Scientist: The target is the Myb-like domain of the RNA polymerase I termination factor from Saccharomyces cerevisiae: KFTPSEENALDQFIEEYMKIRGLDRRQMCERIWSTDGVIRDGFWANISKVLPYRTRSSIYKHIRRKY

The starting nanobody, numbered sequentially along its chain, is: EVQLVESGGGVVQPGGSLRLSCAASGFTSPPILMYWYRQAAGIERELIASITRRGIAAYVDSVKGRFTISRDNSENTMYLQMNSLRAEDTGLYYCAALQKRRGGERGTTQEYWGQGTLVTVSS

Modelled complex:
């Protein structure tokens, strides 16, 4: 289970990512759920650095449930 | 030109303390994430601590409680306070940052790295 502090850190990263990419929430959700698009984006590798003790897989599954 | 420059490394006895600094220049806004890696000889680099733009810090278990990451966005500087140092903390410490790629390509992020500062813990 992810703690509120972990959730806050991930949300802040996603918010900043959206600003840099010029994405609204709908576009961000589409990107998170895109199977082909995420391969070249680097998003999953980068967000995993926010919580270095968690696996990339656990962060991926958590974010997709939430979005 | 974006640059990250580490400083503060040195030789210290077990149980001692060091404070590392990472001066960032060339960014138009504070990096969205800054973090520290370390690398001992013959071992792959290990991500040990990260801090978000708003100051939420996270650590791997091996350093939690002993190391404190912080950042000063007005100076574009990140710090790593290392206390209770152990021999296994010996290695090359790199700062890194994630931010919008300079050069105008919209929607691109890039990871930037410093050249590293050496920390040696020995009796």

Colleague: All the structures and outcomes we discuss are computed predictions, not measurements.

Scientist: What does K100R do in the binder's CDR3?

Colleague: The mutant scores level with the starting design, which remains our reference. Lysine and arginine both rest against target I20, so either long side chain seems to serve.

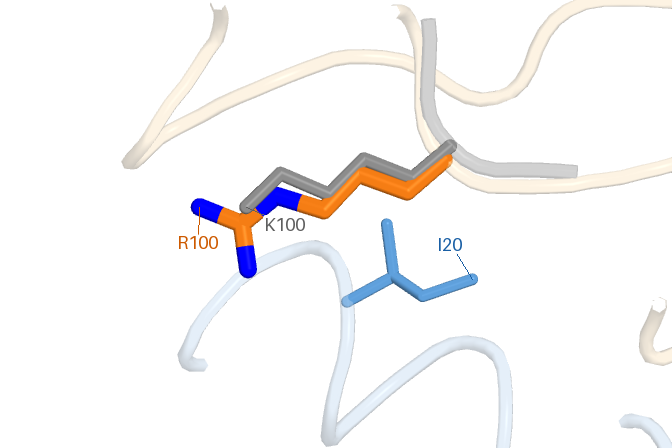
K100R beside target I20, with the old side chain gray, the new one orange and the target's residues blue. These views use one predicted model apiece and draw its polar contacts as dashes; only those that persist from model to model count as bonds in the text.

Scientist: And G107T, in the same loop?

Colleague: The modelled interaction gets weaker, so glycine stays. Threonine keeps the backbone hydrogen bond to target R21 and adds contact with target I20. However, binder R106 now lies near R21, and repulsion between their positive charges may outweigh the gain.

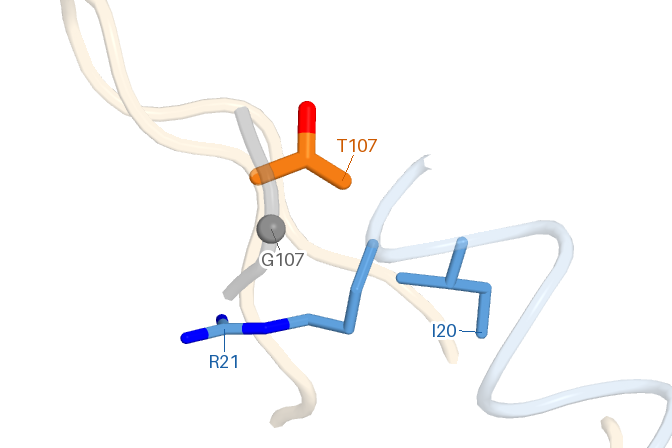
G107T with target I20 and R21.

Scientist: What about shortening a CDR3 side chain with Q99N?

Colleague: It is predicted to bind more tightly and becomes the reference. Both amide side chains only graze target I20, so the contacts don't explain the improvement.

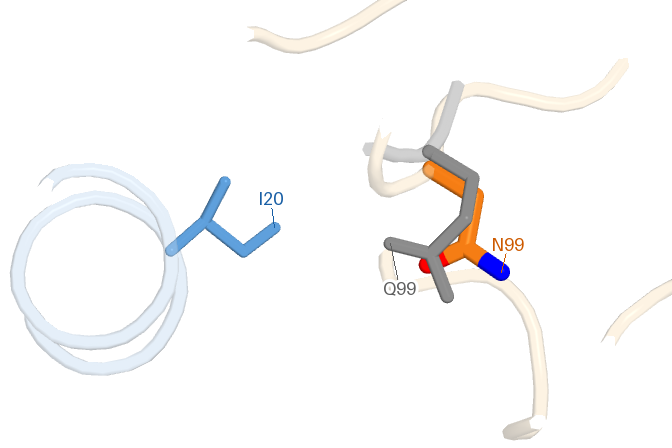
Q99N near target I20.

Scientist: How does R53L in CDR2 compare?

Colleague: It scores slightly above the reference and is carried forward. Arginine's salt bridge with target E16 gives way to leucine lying against that residue. Binder L33 also gains contact with target F13, and binder T109 with target Y17, so better packing may repay the lost charge pair.

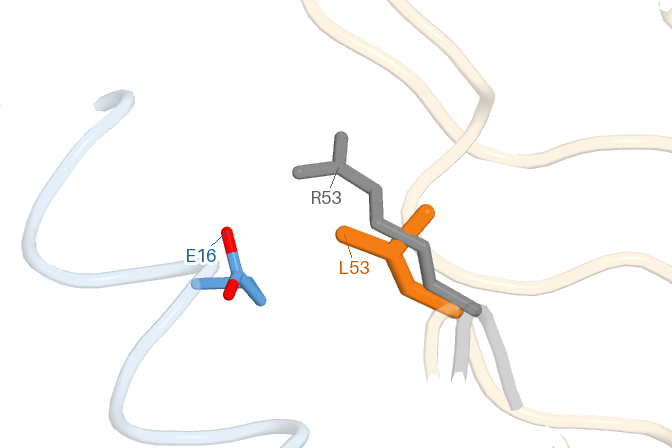
R53L with target E16.

Scientist: What happens with G107P?

Colleague: Predicted affinity is essentially unchanged, and we keep glycine. Proline preserves the backbone hydrogen bond to target R21 and also leans against that residue. The loop apparently accepts a rigid ring without profiting from it.

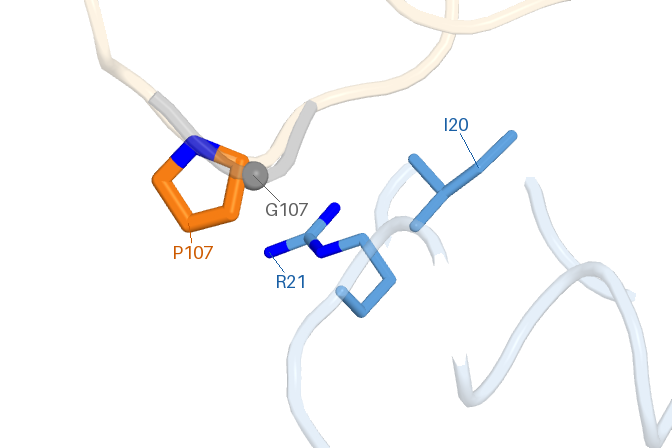
G107P with target I20 and R21.

Scientist: And E111Y, further along CDR3?

Colleague: That is expected to reduce affinity, so glutamate stays. Its salt bridge with target K49 is replaced by tyrosine's hydrogen bonds and packing with target N46 and K49. Meanwhile, binder Y35 loses its hydrogen bond to K49, and binder T52 loses its contacts with target A9 and Q12. The missing charge, those wider disturbances or both could be responsible.

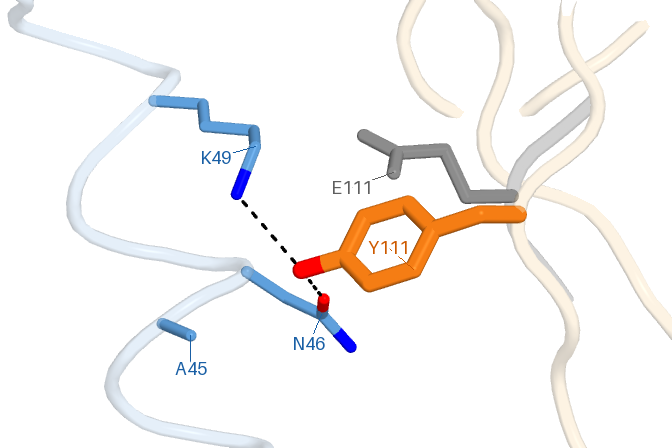
E111Y with target A45, N46 and K49.

Scientist: What does T52I do in CDR2?

Colleague: The modelled interaction gets slightly stronger, making this the new reference. Threonine touches target A9 and hydrogen-bonds to target Q12. Isoleucine gives up that bond but nestles against both residues and reaches target V50. This partly nonpolar patch seems to suit a larger hydrophobic side chain.

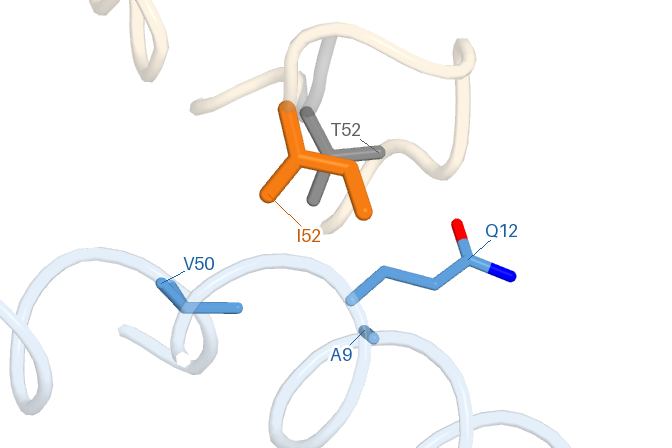
T52I with target A9, Q12 and V50.

Scientist: With isoleucine there, how does G107P fare?

Colleague: Again it scores about the same and is left out. The backbone hydrogen bond to target R21 persists. Binder R54 loses the salt bridges it now makes with target E15 and E16, but also escapes the like charge of target K19, while binder A58 gains contact with target Y53. These changes may offset one another.

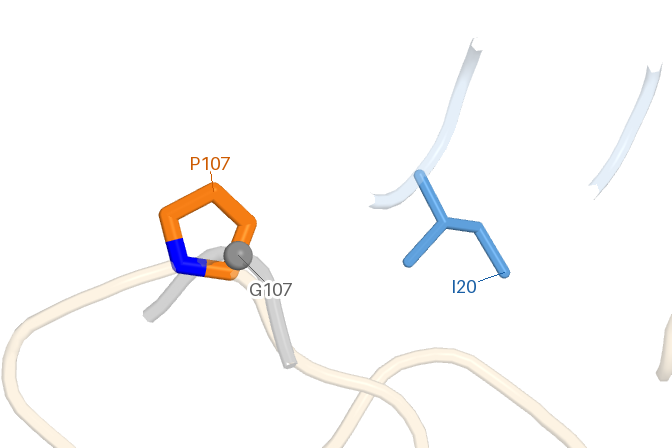
G107P near target I20.

Scientist: What about S50M in CDR2?

Colleague: The mutant is predicted to bind far more weakly, so serine is retained. Serine hydrogen-bonds to the backbone of target K49 and V50. With methionine, the binder cannot be placed on the target with confidence, so its new contacts are unreliable. Plausibly, a longer side chain with no hydroxyl both removes those bonds and crowds the site.

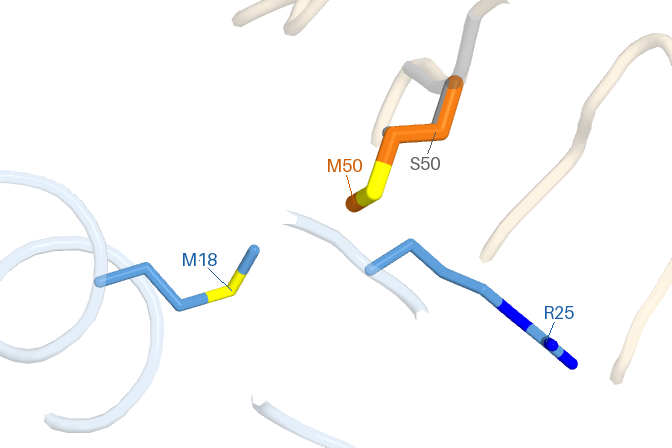
S50M with target M18 and R25, the old binder overlaid on the new pose.

Scientist: And adding a negative charge to CDR3 with T108E?

Colleague: It makes no appreciable predicted difference, and the reference stands. Threonine and glutamate alike only brush target I20 and R21, with no salt bridge forming to that arginine.

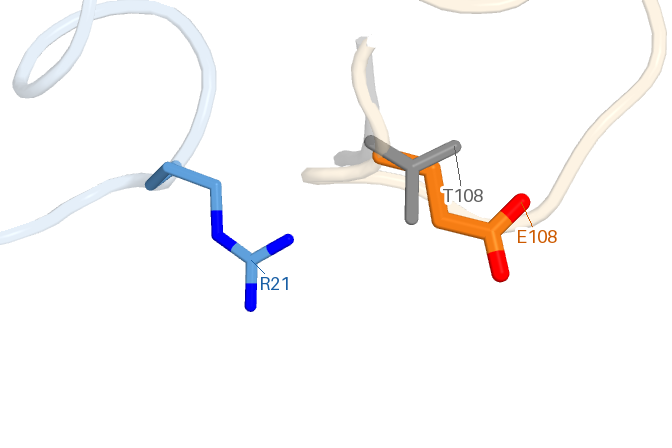
T108E near target R21.

Scientist: How does L98F, also in CDR3, turn out?

Colleague: It scores on a par with the reference, so leucine stays. Leucine sits against target F13 and N46, and phenylalanine extends that to target Y17 and G42. Among other shifts, though, binder L33 loses contact with target K49 and V50, and binder A58 with target L51. The ring seems to redistribute packing without improving it.

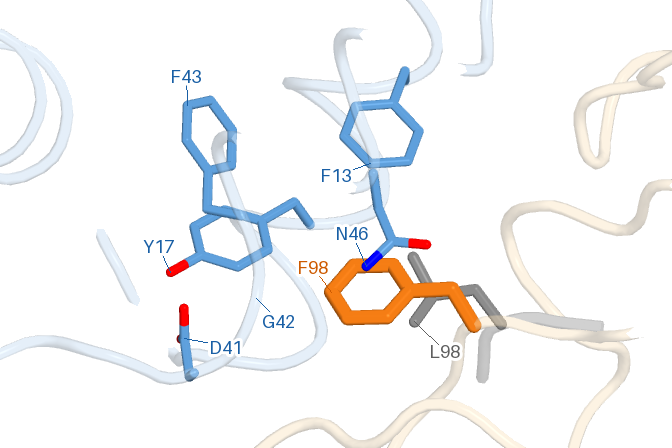
L98F with target F13, Y17, D41, G42, F43 and N46.

Scientist: What about T109V, swapping a hydroxyl for a methyl group?

Colleague: Expected affinity holds steady, and we keep threonine. Both side chains lie against target Y17 and I20, and valine also meets target R21. The hydroxyl appears dispensable here.

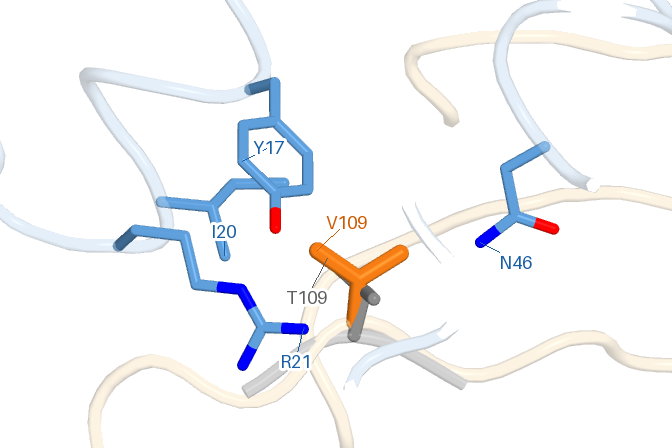
T109V with target Y17, I20, R21 and N46.

Scientist: In CDR1, what does I32P do?

Colleague: It scores slightly below the reference and isn't adopted. Proline touches target F13, E16 and I20 just as isoleucine does, but may fit less well or constrain the loop. Binder R54 also loses its salt bridges and its proximity to target K19, although the same happens with G107P at no net cost, so the cause is uncertain.

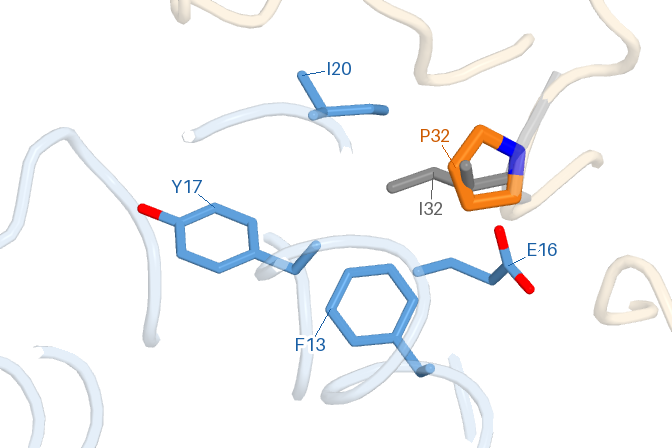
I32P with target F13, E16, Y17 and I20.

Scientist: And I32K at that position?

Colleague: The modelled interaction gets far weaker, so isoleucine stays. Where isoleucine covers target F13, E16 and I20, lysine yields no trustworthy arrangement of the complex. Burying a charge against F13 and I20 is probably costly, even with acidic E16 nearby.

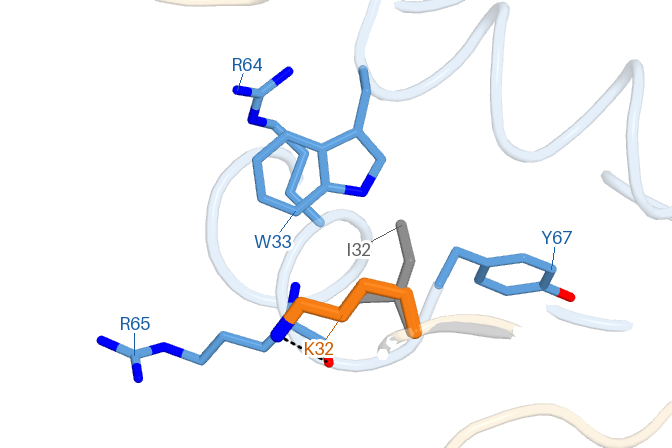
I32K with target W33, R64, R65 and Y67, the old binder overlaid on the new pose.

Scientist: Which design ranks highest overall?

Colleague: The one combining Q99N, R53L and T52I. It scores far above the start, and its interface is predicted with confidence: EVQLVESGGGVVQPGGSLRLSCAASGFTSPPILMYWYRQAAGIERELIASIILRGIAAYVDSVKGRFTISRDNSENTMYLQMNSLRAEDTGLYYCAALNKRRGGERGTTQEYWGQGTLVTVSS

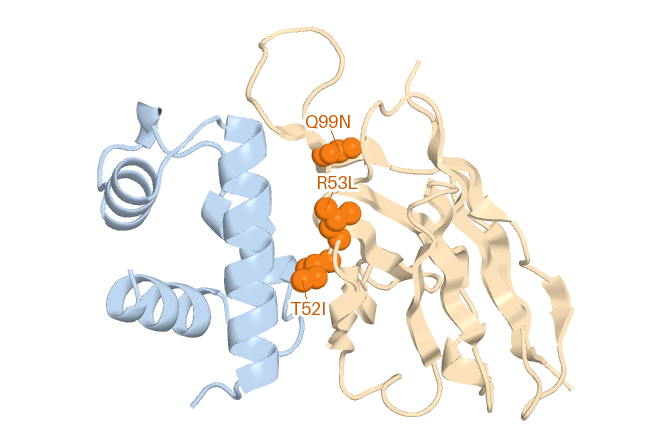
The whole final complex, with the target pale blue, the binder pale orange and the side chains from Q99N, R53L and T52I as orange spheres.

Scientist: So what does this target want from a binder?

Colleague: The predictions favor hydrophobic side chains over its helical surface. Binder I32 covers target F13 and I20, with binder L33 and L98 also meeting F13, while framework L47 and V60 rest against the target's loop at P52. In CDR2, isoleucine at 52 and leucine at 53 are each slightly preferred, even at the expense of a polar contact. Asparagine is favored over glutamine at binder position 99, for no evident structural reason.

Around target K49, they favor keeping the binder's polar contacts: a small serine at 50 for backbone hydrogen bonds and glutamate at 111 for the salt bridge, alongside the hydrogen bond from Y35. Binder positions 98, 100, 108 and 109 tolerate the substitutions tried, and 107 accepts glycine or proline.

The predictions argue most strongly against lysine at 32 and methionine at 50, plainly against threonine at 107 and tyrosine at 111, and mildly against proline at 32. Extra contacts at a substituted position don't guarantee tighter predicted binding, so judge each substitution across the whole interface.